Side-chain chemistry in a minibinder for a PadR regulator domain

A site that mixes basic side chains with exposed rings and bare backbone asks a binder to handle charge and shape at once. The PadR N-terminal domain-containing transcription regulator from Micromonosporaceae presents such a site, with arginines and a lysine lying near tyrosines and a loop of glycine and proline.

The target sequence is: MADQDGSNGGDRQTQLLRGALDMCLLALLDKEPAHGYELVRRLEVTGFEGVGYGTIYPLLTRMRRLNLVADEMQASPSGPPRKVYAPTAAGRERLHAWREQWTRFVDTVNSALTTPDTDSPRS

The starting minibinder, 93 residues long, is: NNFFDILMKKLQKEAKEDDDNEELLEELQQLLKMYKKAKKKLKKLKKKAKKNGGSGELIEEIQEEIDDAEALEEILEIFIFWYEEKMKKKKKQ

A model of the two together, with the target as the first chain:
Amino acid sequence: MADQDGSNGGDRQTQLLRGALDMCLLALLDKEPAHGYELVRRLEVTGFEGVGYGTIYPLLTRMRRLNLVADEMQASPSGPPRKVYAPTAAGRERLHAWREQWTRFVDTVNSALTTPDTDSPRS
Amino acid sequence: NNFFDILMKKLQKEAKEDDDNEELLEELQQLLKMYKKAKKKLKKLKKKAKKNGGSGELIEEIQEEIDDAEALEEILEIFIFWYEEKMKKKKKQ
Repeated sequence: MADQDGSNGGDRQTQLLRGALDMCLLALLDKEPAHGYELVRRLEVTGFEGVGYGTIYPLLTRMRRLNLVADEMQASPSGPPRKVYAPTAAGRERLHAWREQWTRFVDTVNSALTTPDTDSPRS
Repeated sequence: NNFFDILMKKLQKEAKEDDDNEELLEELQQLLKMYKKAKKKLKKLKKKAKKNGGSGELIEEIQEEIDDAEALEEILEIFIFWYEEKMKKKKKQ
């Protein structure tokens, strides 16, 4: 299990991923509409850990309340029908803005974390 | 990771077993009533917190609990409906 203690990876990584989870979820839906089961699996492949239905469905409900996603019932051959989620037009606009905001955030952080080519002597 | 995930595992297991579990159906219906009632209480709490000048963080925390309850209600309603239809088909046979 990748769910470590909170000293090094768990606390900070969890906080960072939680702040990006809604953006990542919306981006995944923009690539391909999906049921909640598929979203959990795709998030795990992306690198999210400890994200299950208890996290995803409330987040999807929130996004629907904010008109960022819409859902449609889809029949299932061997079980209850499932909701398929996809972004609305407003959701796609929000995703575009979030991508720009994220890019600026990443550039800022990377600038601080990147070891510049300074103080190195020249021959 | 909590009650929601445990419930989803139970519902998925029950759907696979293809048996009649009227006790489970009744339990799910009672659980749905409980969450509808809790959601009403949370909405009233949110309104009261806004009136009393509650912080934006507090209001958002209450809203997150409302969203949690709504998500669970929707899952319960889908499964209850599906299971009731399944039981109707078996009784006709």

The binder approaches with two helices. Its first helix lies against the target's Y53, G54 and Y57, while its third runs from the target's R62 and R65, past Y57 and P58, to K83 and the G79–P81 loop. Each design makes one swap in the parent, the best design so far. All structures here are computed, and every verdict on binding is a prediction drawn from a modelled interface, with nothing measured.

The first design, F79L, comes out far behind the parent in the prediction. The binder's F79 packs against the target's P80, whereas with leucine the complex has no reliable placement. Aromatic faces pair well with proline rings, and leucine may be a poor substitute, although a role for F79 in the binder's own fold is also possible.

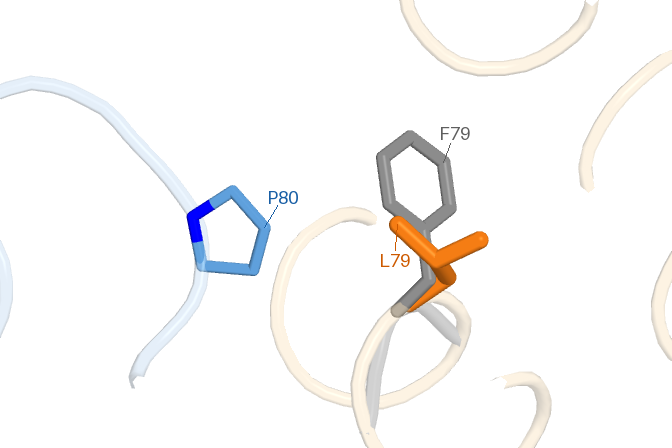
F79L near the target's P80, with the variant laid onto the parent's pose; in the close-ups the old side chain is gray, the new one orange and target residues blue. Dashes in these pictures mark polar contacts in a single prediction; the description keeps to bonds found in a majority of the models.

With E74Q, the prediction puts the design far behind. In the parent, E74 forms salt bridges with the target's R64 and K83; the glutamine variant finds no dependable pose. Glutamine keeps nearly the same shape and can still make hydrogen bonds, so the missing negative charge is the likely cause.

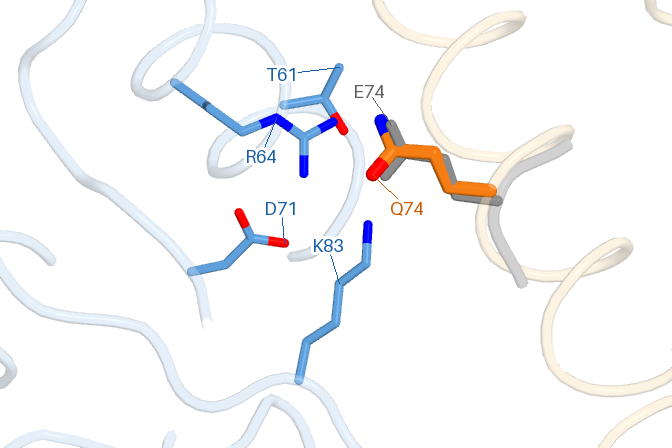
E74Q laid onto the parent's pose, with the target's T61, R64, D71 and K83.

E14I comes out ahead in the prediction and becomes the parent. Neither glutamate nor isoleucine at this first-helix position holds a steady contact with the target, although the binder's F4 now packs against the target's P58. The hydrophobic residue might alter how the helix sits, but the contacts do not establish a cause.

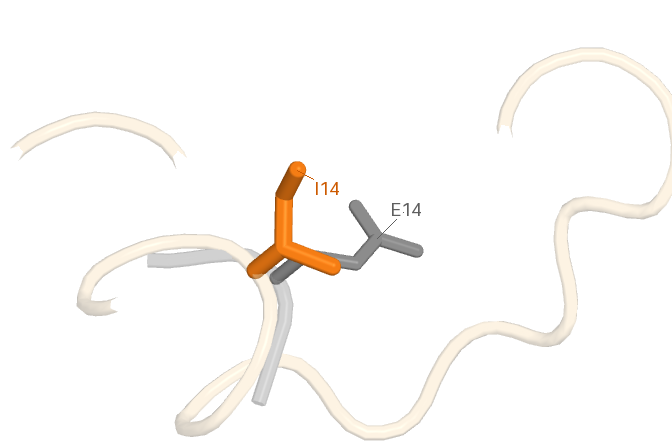
E14I, with no target residue near enough to be drawn.

I75V moves ahead in the prediction and is carried forward alongside I14. The isoleucine in the third helix rests on the target's Y57, while valine, one carbon smaller, has no lasting contact. A lost contact does not itself explain a gain, but this particular packing appears dispensable.

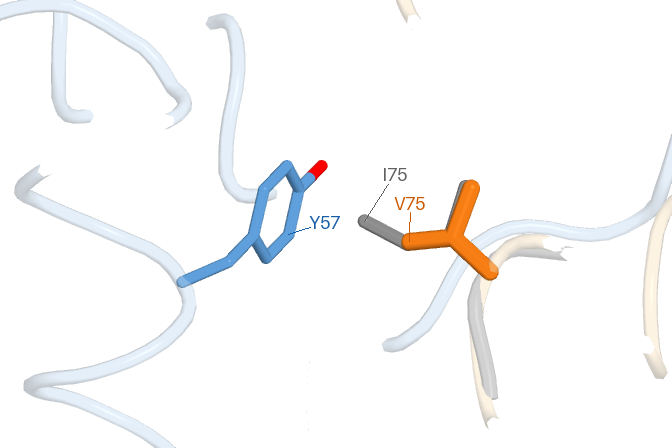
I75V beside the target's Y57.

The E74Y design falls far behind in the prediction. Where glutamate pairs with the target's R64 and K83, tyrosine leaves the binder without a credible pose. An aromatic ring can in principle lie against a cation, but here it seems no replacement for a carboxylate, which agrees with the glutamine result.

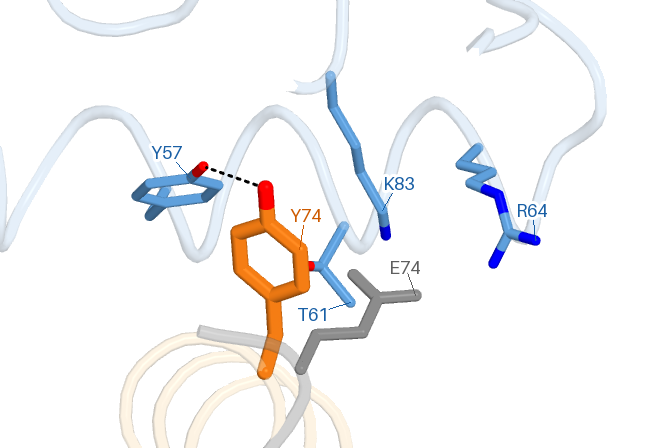
E74Y among the target's Y57, T61, R64 and K83.

For W82Y, the predicted outcome is far behind the parent. The binder's tryptophan covers the target's G79, P80 and P81 and hydrogen-bonds to the backbone of G79. Tyrosine still lies on G79 and P80 but loses both P81 and the hydrogen bond. The indole probably suits this loop because it offers a broad face and a well-placed NH donor together.

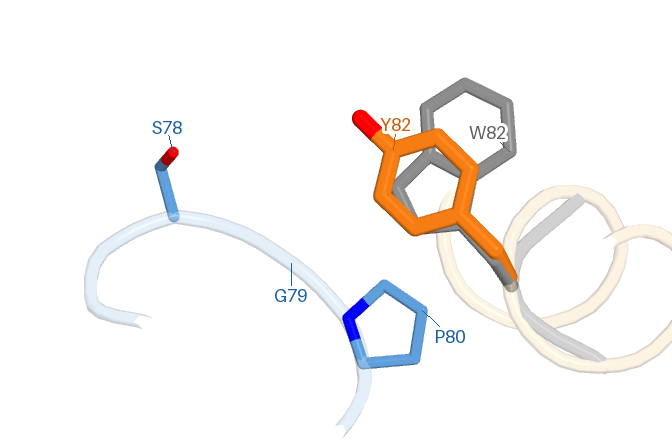
W82Y at the target's S78, G79 and P80, with the old binder laid onto the new pose.

E70D comes out level in the prediction, so the parent stays. Glutamate packs against the target's T61, which the shorter aspartate only grazes, and the binder's E74 gains packing against the target's K83. With the charge preserved, reach at position 70 seems to matter little.

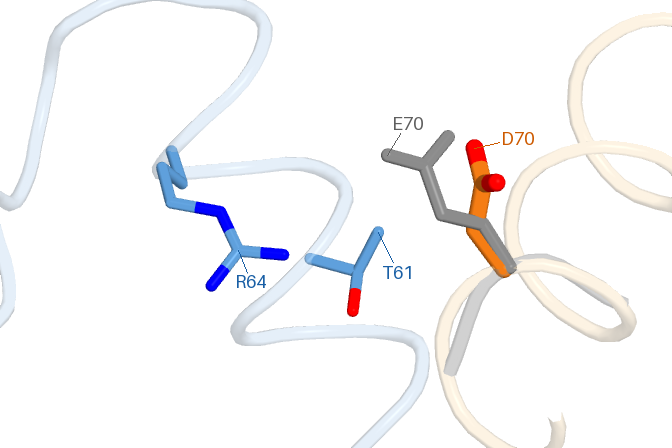
E70D near the target's T61 and R64.

N1D likewise leaves the prediction about even and is not kept. The asparagine at the binder's amino terminus lies against the target's G54, while aspartate makes no consistent contact. Chain ends are often mobile, which may be why losing this contact costs so little.

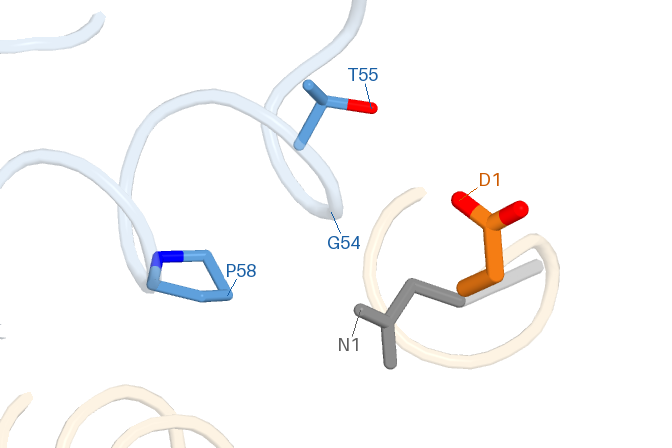
N1D with the target's G54, T55 and P58.

I78K lands far behind the parent in the prediction. Isoleucine sits against the target's M73, P81 and K83, and with lysine no trustworthy pose emerges. The swap replaces a branched hydrocarbon with a positive charge next to the target's own lysine, so poorer packing and repulsion could both contribute.

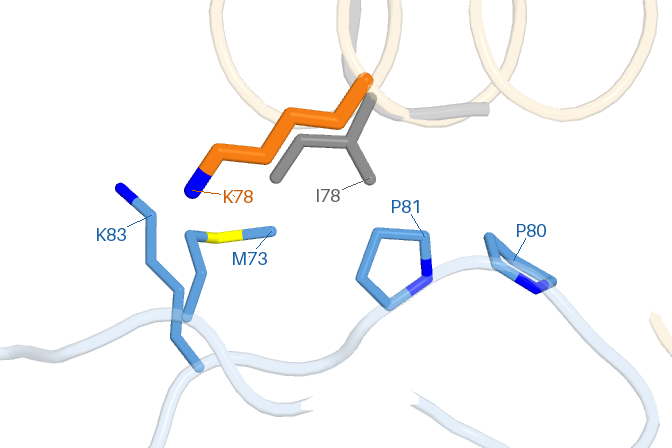
I78K laid onto the parent's pose, among the target's M73, P80, P81 and K83.

V75Q comes out ahead in the prediction, making the design with I14 and Q75 the new parent. Glutamine reaches the target's Y57, which valine does not steadily touch, and the binder's E74 gains packing against K83. Contact with Y57 cannot be the whole explanation, since isoleucine also makes it and trails valine. An unbranched side chain with a polar tip may fit better beside the tyrosine, and glutamine also favors helices more than valine does.

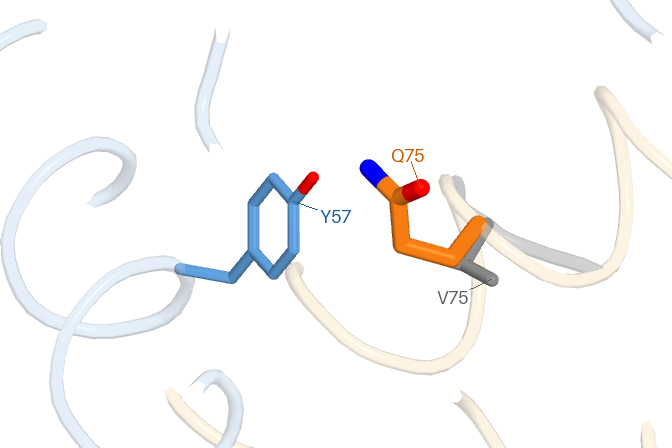
V75Q beside the target's Y57.

The prediction places F4Y behind the parent. The binder's phenylalanine packs against the target's G54, Y57 and P58; tyrosine keeps the first two but exchanges P58 for Y53. Packing is also lost between the binder's M8 and the target's Y57, and between E74 and K83. The added hydroxyl may shift the ring enough to disturb its neighbors.

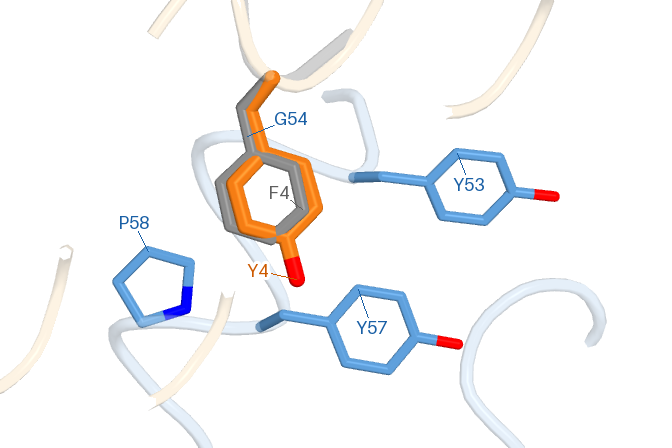
F4Y among the target's Y53, G54, Y57 and P58.

A15S makes no real difference to the prediction and is set aside. Alanine and serine both just brush the target's S78 and P80. At this edge of the interface, a small hydroxyl apparently brings neither a useful bond nor a clash.

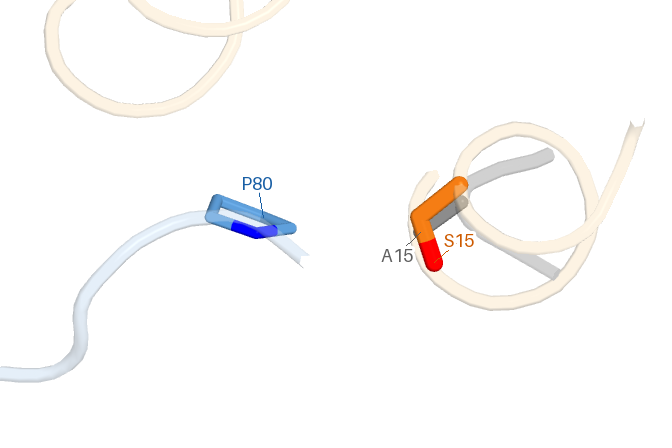
A15S near the target's P80.

E74D stays level with the parent in the prediction, and glutamate is retained. Aspartate keeps the salt bridge to the target's K83 but gives up the bridge to R64 and the packing against K83. Set beside the glutamine and tyrosine variants, this suggests that the negative charge is what counts, and that one salt bridge can suffice.

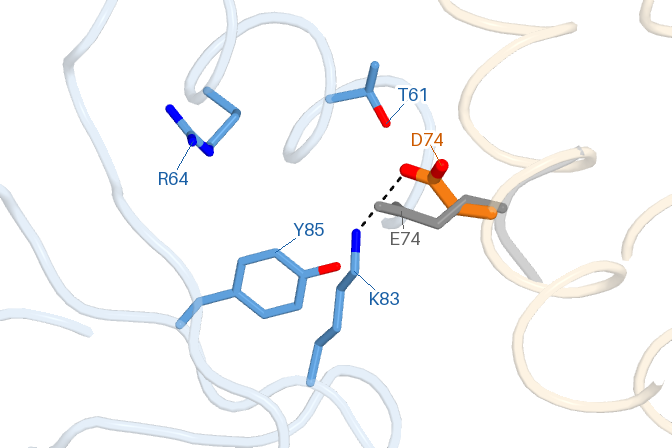
E74D with the target's T61, R64, K83 and Y85.

With F4H, the design comes out behind in the prediction. Histidine retains phenylalanine's contacts with the target's G54 and P58 but loses Y57. Both replacements at position 4 are more polar and each gives up one of the original partners, so this patch seems to prefer a plain, nonpolar ring.

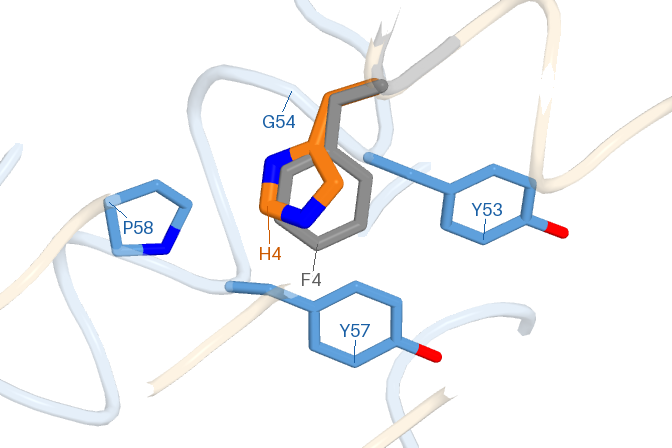
F4H among the target's Y53, G54, Y57 and P58.

D67Y drops behind in the prediction. Aspartate packs against the target's R62 and forms a salt bridge with R65, whereas tyrosine lies against both arginines without a charge to offer. The binder's E70 takes up a bridge to R65, and its Q63 loses contact with that residue. The rearrangement apparently does not make up for removing the acid from this basic patch.

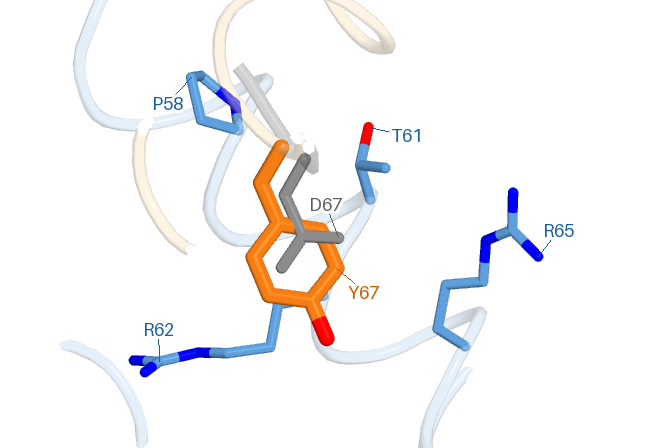
D67Y near the target's P58, T61, R62 and R65.

E64K comes out about even in the prediction, and the parent is unchanged. Glutamate only skims the target's R62, and lysine has no regular partner. That a full charge reversal is tolerated suggests that the binder's acids matter mainly where they pair directly with a basic residue.

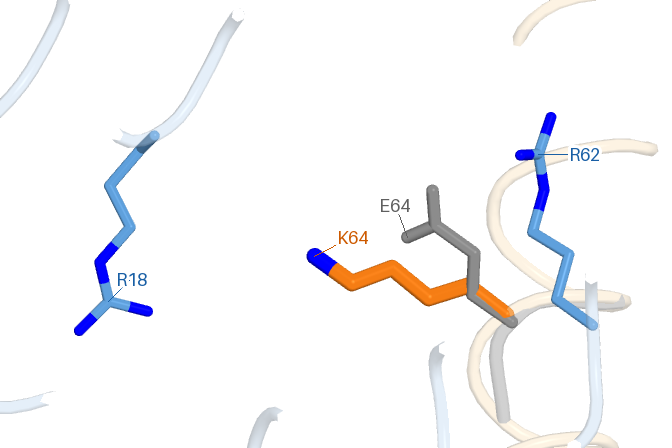
E64K with the target's R18 and R62.

W82Q ends up far behind in the prediction. Of tryptophan's contacts with the target's G79–P81 loop, glutamine keeps only P80, and the backbone hydrogen bond disappears. The binder's I78 also loses the target's M73 and P81, and its M8 loses Y57. Glutamine has a donor but no broad ring, so, as with tyrosine, it seems unable to do the indole's combined job.

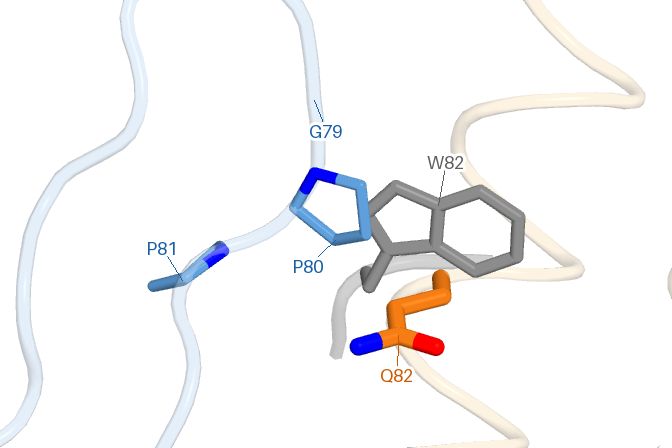
W82Q at the target's G79, P80 and P81.

For Q12N, the prediction is essentially level, and the swap is not adopted. Glutamine packs against the target's Y37 and Y53 and hydrogen-bonds to Y53, while the shorter asparagine scarcely reaches Y53. The binder's M8 also loses the target's Y57. These contacts look useful, yet their loss has little predicted cost.

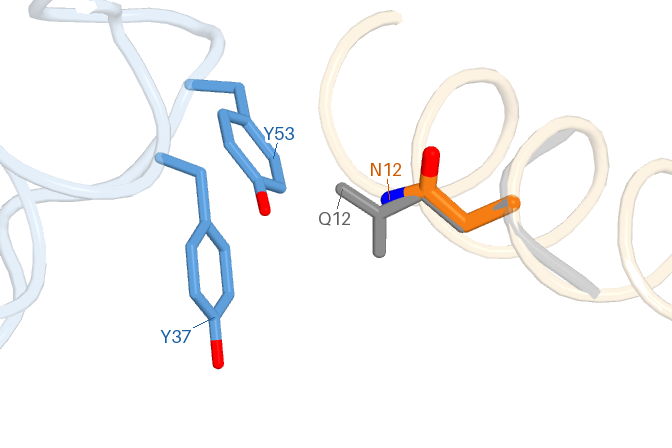
Q12N near the target's Y37 and Y53.

The best design overall is therefore E14I+I75Q, reached by way of valine at position 75. It comes out far ahead of the starting binder in the prediction, with a confidently modelled interface.

Its sequence is: NNFFDILMKKLQKIAKEDDDNEELLEELQQLLKMYKKAKKKLKKLKKKAKKNGGSGELIEEIQEEIDDAEALEEQLEIFIFWYEEKMKKKKKQ

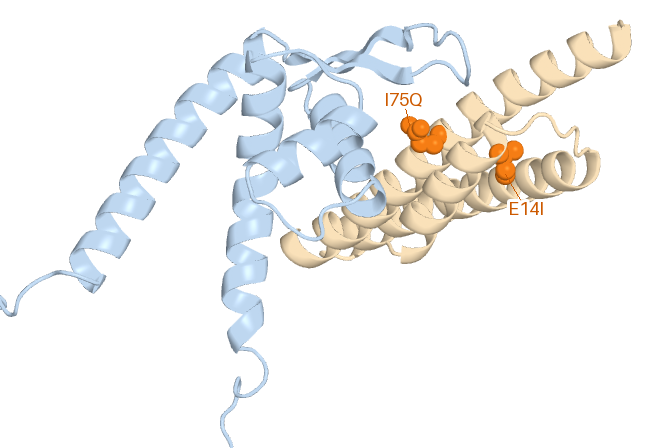
The final complex, with the target pale blue, the binder pale orange and the side chains that differ from the start as orange spheres.

Against this target, the predictions favor a binder that matches the basic residues with acids and covers the nonpolar patches closely. On the binder's third helix, position 74 calls for glutamate or aspartate facing the target's K83, and position 67 favors aspartate over tyrosine beside R65. Isoleucine at 78 suits the target's M73, P81 and K83, and tryptophan at 82 both covers the G79–P81 loop and bonds to its backbone. Phenylalanine is preferred to leucine at 79, even though it is not among the final design's steady contacts. On the first helix, phenylalanine at 4 best fits the target's G54, Y57 and P58.

The predicted gains come from glutamine at 75, beside the target's Y57, and from isoleucine at 14, which appears to act indirectly. Binder positions 1, 12, 15, 64 and 70 tolerate the swaps tried, while the contacts made by D5, M8, Q63, D68 and A71 remain untested by direct swaps. The predictions argue against removing the charge at 67 or 74, placing a positive charge at 78, shrinking the ring system at 82, or making the ring at 4 more polar.